# Mutating a nanobody against gamma-glutamyl-gamma-aminobutyrate hydrolase

The target is gamma-glutamyl-gamma-aminobutyrate hydrolase from an Acidobacteriota bacterium.

Target sequence: MKRPLIALPMRFSTETDNFYLRRHYAEALYQAGATPIYVPLIPESIYIEDLISRCDGVVLTGSHSDVDPARYGREPHPQLGPVIWARDEVDMLLLKAAEERQLPVLATCFGMQSLTVYRGGTLLQDIPSQVQSPIKHQQGAPSEPPSHSIRIKPDSILAQLAGGIRAQVNSHHHQAVDSVGQGLEPMAWAPDGVIEAVVNTKSEQLIMAVQWHPELSFDSDPFSRDLFAWFVARVEQRRS

Starting nanobody, numbered sequentially rather than by an antibody scheme: EVQLVESGGGLVQAGGSLRLSCVASGITIKNRVMAWYRQPPGNERDWVATIAGGRTQYADSVKGRFTVSRDNAKNTLYLQMNSLEPEDTATYYCWDFEYNIWGQGTLVTVSS

All structures and binding outcomes here are computed predictions, not measurements.

## N31Q

Carrying N31Q, the complex appears about as stable in the prediction as the starting design, which remains the incumbent. Asn31, in the binder's CDR1, only grazes target Arg151, and the longer glutamine does the same. Elsewhere, binder Arg55 picks up a hydrogen bond to the backbone of target Val177, with no evident net benefit.

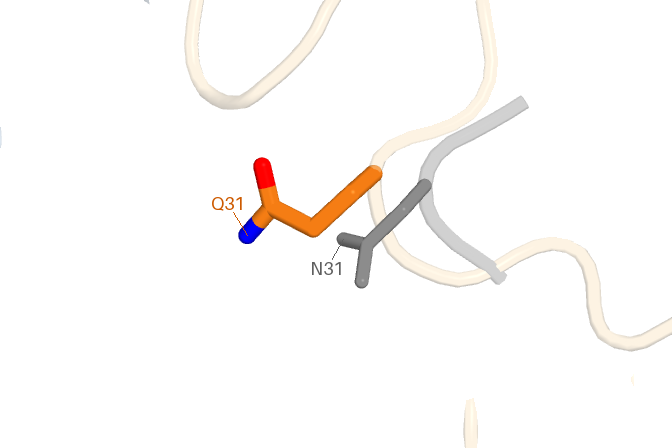
N31Q, with the old side chain gray and the new one orange; target residues are blue in close-ups, but none is near enough to draw here. Each close-up shows one of several predicted models, with close polar atoms joined by dashes; a bond that most other predictions lack is treated as absent in the text.

## E98S

The E98S mutation is predicted to compromise affinity severely. Glu98, in CDR3, forms a salt bridge with target Arg166. Serine is shorter and uncharged, and the variant cannot be placed reliably on the target. That suggests the charge pair is an important anchor, though it leaves the serine's own contacts unknown. Glu98 stays.

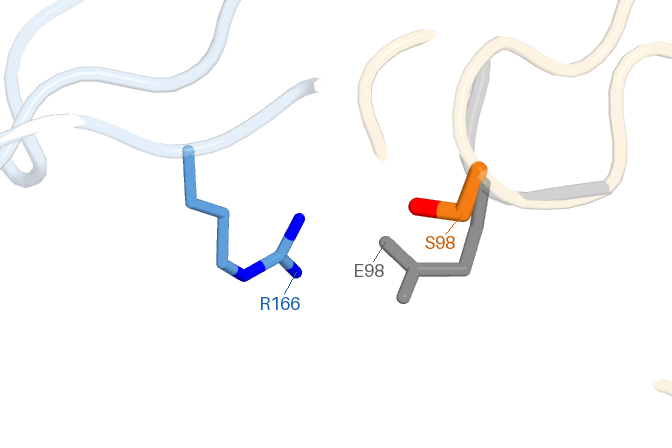
E98S laid onto the earlier design's pose, with target Arg166.

## Q57K

Adding Q57K to the binder is expected to make binding much weaker. Gln57, in CDR2, rests against target Ile195, whereas the lysine variant has no trustworthy binding mode. A charged amine may be costly to bury beside that hydrophobic side chain, but there are no dependable contacts to check this against. The incumbent is unchanged.

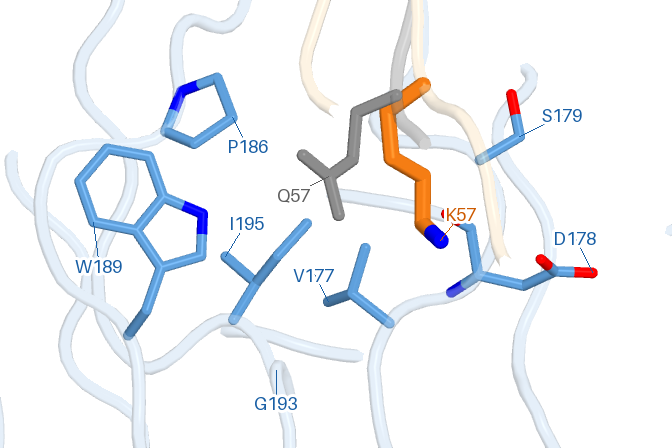
Q57K, with target residues including Asp178, Trp189 and Ile195.

## Y58T

With Y58T, the modelled complex appears more stable, and this variant becomes the incumbent. Tyr58 in CDR2 only brushes target Val180, and so does the threonine. Trading an aromatic ring for a small, beta-branched side chain could affect the binder's local shape, but the contacts don't explain the gain.

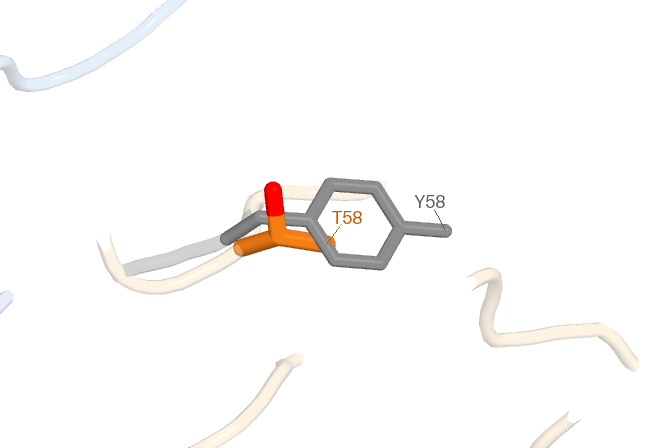
Y58T, with no target residue close enough to draw.

## Q57M

The Q57M mutation sharply reduces predicted affinity and is dropped. Glutamine packs against target Ile195, but with methionine the binder's position becomes uncertain. Methionine is similar in length and might seem a natural partner for isoleucine. The likely lesson is that hydrophobicity alone is not enough at this spot, where the target also presents polar groups.

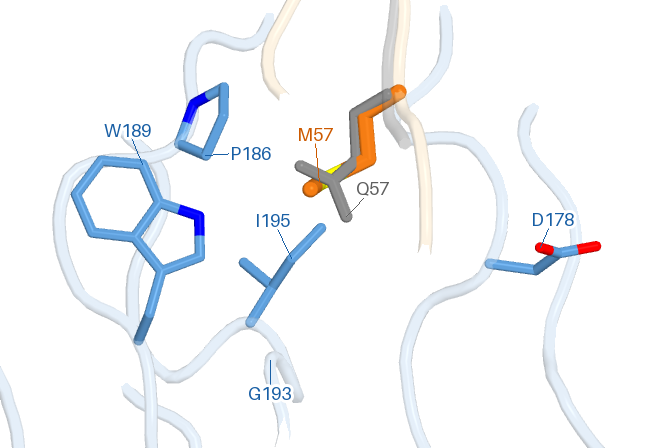
Q57M, with target Asp178, Pro186, Trp189, Gly193 and Ile195.

## G53P

Putting G53P into CDR2 is predicted to weaken binding. Gly53 lightly touches the target loop at Pro191, Asp192 and Gly193. Proline makes similarly faint contact with target Gln132, Pro191 and Asp192, while binder Ala52 loses its packing against target Trp189. Proline's restricted backbone may reshape CDR2 and pull that neighbour away, so the glycine stays.

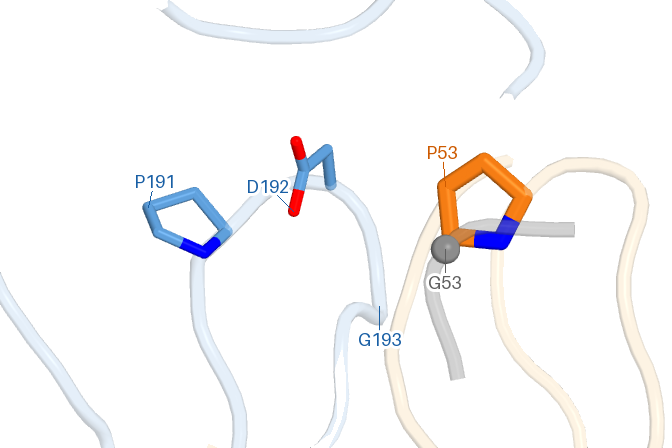
G53P, with target Pro191, Asp192 and Gly193.

## R55S

Carrying R55S, the predicted complex looks less stable than the incumbent. Arg55 in CDR2 does two jobs, packing against target Leu124 and forming a salt bridge with target Asp178. Serine keeps no consistent contact with the target, presumably because it has neither the reach nor the charge. The arginine is retained.

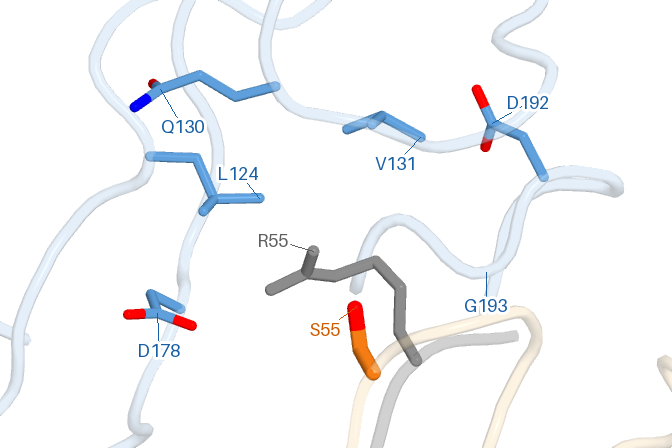
R55S, with target residues including Leu124 and Asp178.

## R55K

The R55K mutation greatly compromises computed affinity and is also discarded. Lysine preserves the salt bridge to target Asp178 but loses the packing against target Leu124. Positive charge alone therefore seems insufficient, and arginine's longer reach and flat guanidinium group may let it serve both partners. The contacts don't show why lysine fares worse than serine.

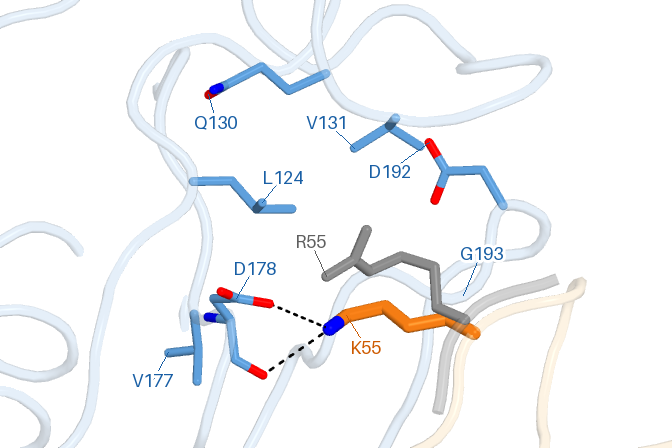
R55K, with target residues including Leu124, Val177 and Asp178.

## Q57Y

Adding Q57Y is expected to make binding much tighter. Tyrosine keeps the contact that glutamine has with target Ile195 and adds a hydrogen bond to the backbone of target Gly193. A rigid ring with a polar tip plausibly suits this patch, covering hydrophobic surface while holding a hydroxyl out toward the loop. Neither lysine nor methionine offers that combination. The incumbent now carries Q57Y and Y58T.

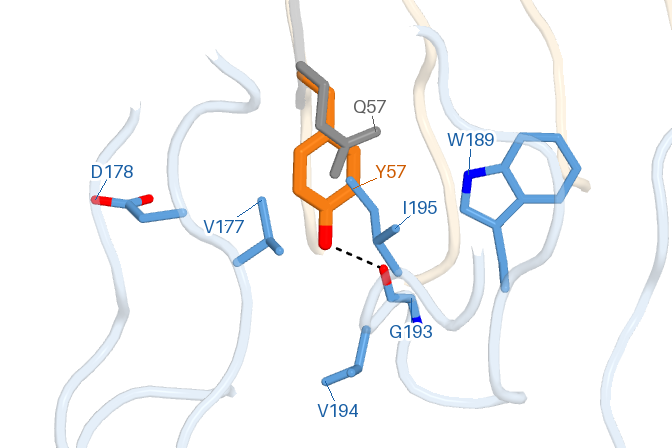
Q57Y, with target residues including Asp178, Gly193 and Ile195.

## R55P

With R55P, the modelled complex appears far less stable than the incumbent. Arginine's contacts with target Leu124 and Asp178 both disappear. Pro55 and binder Ala52 settle against target Gly193 instead, which apparently falls well short of replacing them. Proline may also strain the loop. Arg55 stays.

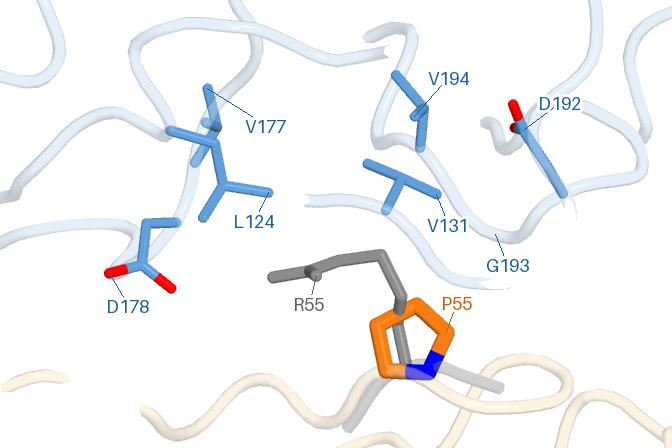
R55P, with target residues including Leu124, Asp178 and Gly193.

## G53L

The G53L mutation lowers predicted affinity and is not kept. Where glycine only skims the target loop, leucine presses against target Asp192. Binder Arg55 also gains packing with target Gly193, and binder Tyr57 with target Val180. Extra contact need not help, and a greasy side chain is a poor partner for a carboxylate. Together with the proline result, this suggests that position 53 benefits from glycine's small size or backbone freedom.

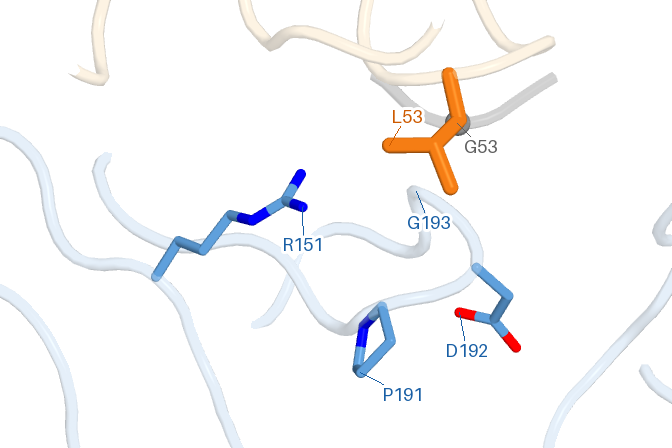
G53L, with target Arg151, Pro191, Asp192 and Gly193.

## Y57S

Introducing Y57S should make binding weaker, according to the prediction. The hydrogen bond to target Gly193 goes, and packing against target Ile195 fades to a light touch on that residue and Pro186. Serine still has a hydroxyl, but probably holds it too close to the binder. New packing between binder Arg55 and target Gly193 does not make up the loss, and Tyr57 stays.

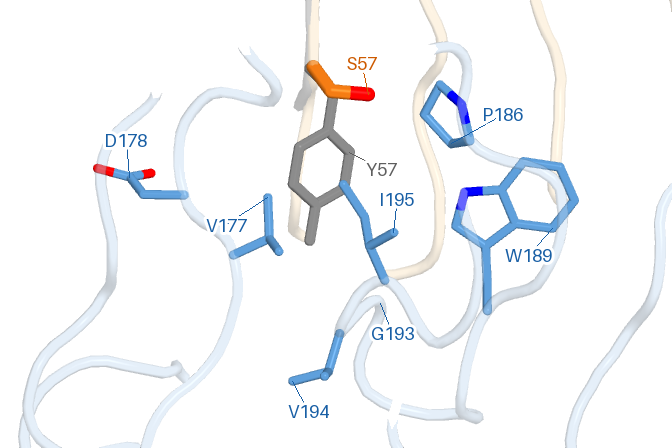
Y57S, with target residues including Pro186, Gly193 and Ile195.

## F97L

Carrying F97L, the computed complex appears more stable than the incumbent. Before the mutation, Phe97 in CDR3 lies against target Arg151, Ile152, Pro154 and Ile165. Leucine packs against target Arg151 and Trp189, and binder Glu98 gains a salt bridge with Arg151. The smaller side chain may keep useful hydrophobic contact while making room for that charge pair, though the two effects cannot be separated. F97L joins Q57Y and Y58T in the incumbent.

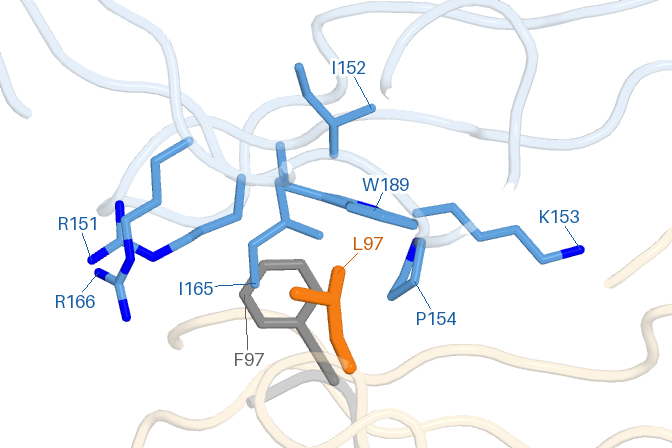
F97L, with target residues including Arg151, Pro154, Ile165 and Trp189.

## T50N

The T50N mutation leaves predicted affinity about where it is. Thr50 in CDR2 sits against target Trp189, and asparagine does likewise. Both are modestly sized and neutral, so this contact seems not to depend on threonine's exact shape. With no clear gain, the incumbent keeps Thr50.

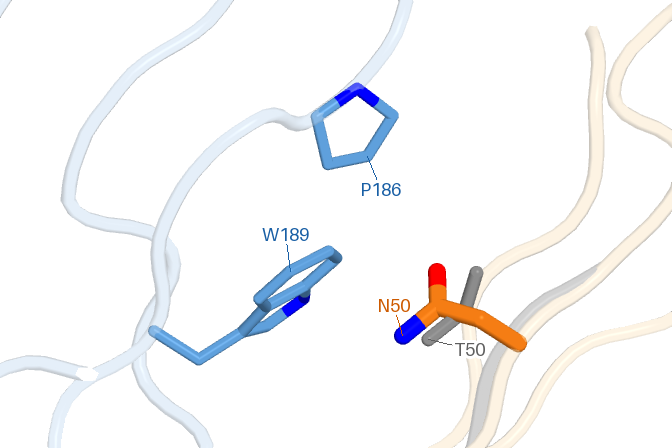
T50N, with target Pro186 and Trp189.

## Y57F

Adding Y57F is expected to loosen binding. In the incumbent, Tyr57 packs against target Asp178 and Ile195 and hydrogen bonds to the Gly193 backbone. Phenylalanine packs against target Val180 and Ile195 without that bond, while binder Arg55 gains contact with target Gly193. Because only the hydroxyl is removed, this is the cleanest evidence that it contributes, probably through the hydrogen bond and by positioning the ring. Tyrosine is retained.

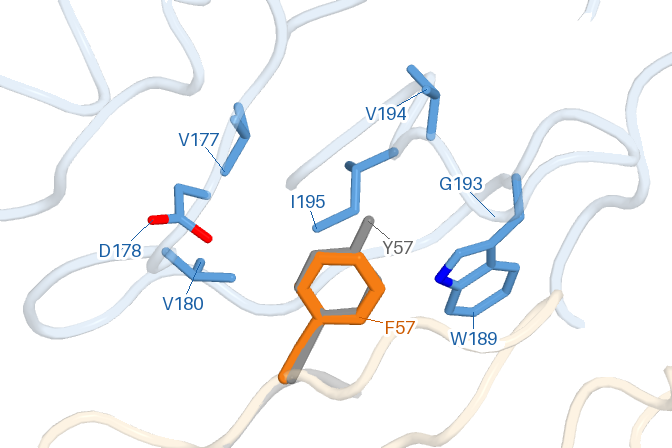
Y57F, with target residues including Asp178, Val180, Gly193 and Ile195.

## T58Y

With T58Y, which restores the starting residue, the modelled complex appears about as stable as the incumbent. Thr58 now has no persistent target contact, and tyrosine merely brushes target Val180. Threonine's earlier advantage may depend on its surroundings, which now include Tyr57 and Leu97. The incumbent keeps Thr58.

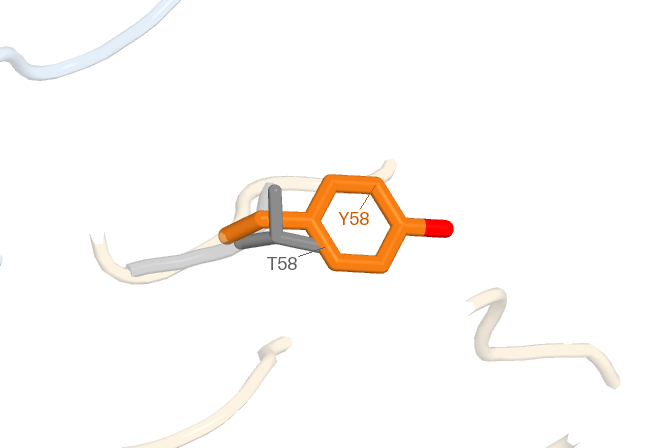
T58Y, with no target residue near enough to show.

## Y57N

The Y57N mutation compromises predicted affinity, so the incumbent stands. Asparagine still packs against target Ile195, but hydrogen bonds to the target backbone at Asp178 instead of Gly193. Tyrosine's packing against Asp178 is lost, and binder Arg55 again gains contact with target Gly193. A different backbone bond from a shorter side chain apparently cannot replace the ring and hydroxyl together.

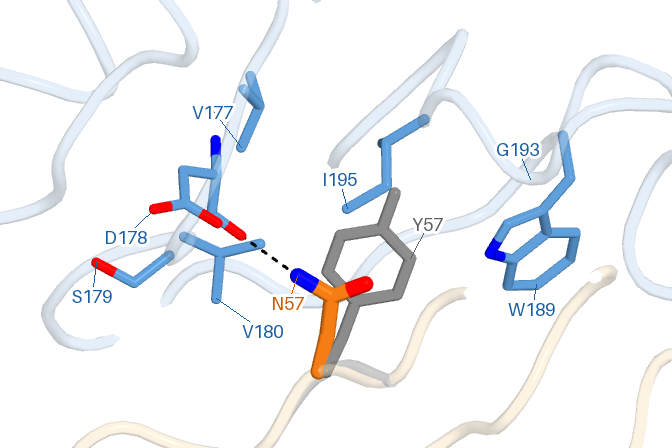
Y57N, with target residues including Asp178, Gly193 and Ile195.

## The final design

The best design carries Q57Y, Y58T and F97L. It is predicted to bind far better than the starting nanobody, and its interface is modelled with confidence.

Final sequence: EVQLVESGGGLVQAGGSLRLSCVASGITIKNRVMAWYRQPPGNERDWVATIAGGRTYTADSVKGRFTVSRDNAKNTLYLQMNSLEPEDTATYYCWDLEYNIWGQGTLVTVSS

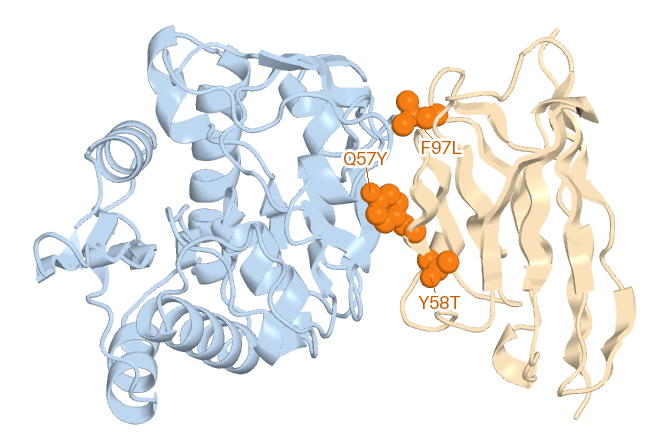
The whole final complex, with the target pale blue, the binder pale orange and the side chains changed by Q57Y, Y58T and F97L as orange spheres.

## What this target wants from a binder

In CDR2, the predictions favor tyrosine at 57, which brings the largest gain, packing against target Asp178 and Ile195 and bonding to the Gly193 backbone. They also favor arginine at 55, which engages both Leu124 and Asp178 on the target. In CDR3, they prefer leucine over phenylalanine at 97, against target Arg151 and Trp189, and glutamate at 98, paired with target Arg151 and Arg166.

Binder Val33, Thr50 and Ala52 also cover target Trp189. Among the other untested contacts, framework Tyr37 hydrogen bonds to target Lys153 and Glu185, framework Trp47 lies against target Glu185 and Pro186, and CDR3 Trp95 against target Lys153 and Pro154.

The predictions tolerate glutamine at binder position 31, asparagine at 50 and, in the final background, either threonine or tyrosine at 58. They argue against proline or leucine at 53, serine at 98, and replacing Arg55 even with lysine. At 57, lysine and methionine fall far below glutamine, while serine, asparagine and phenylalanine all fall short of tyrosine.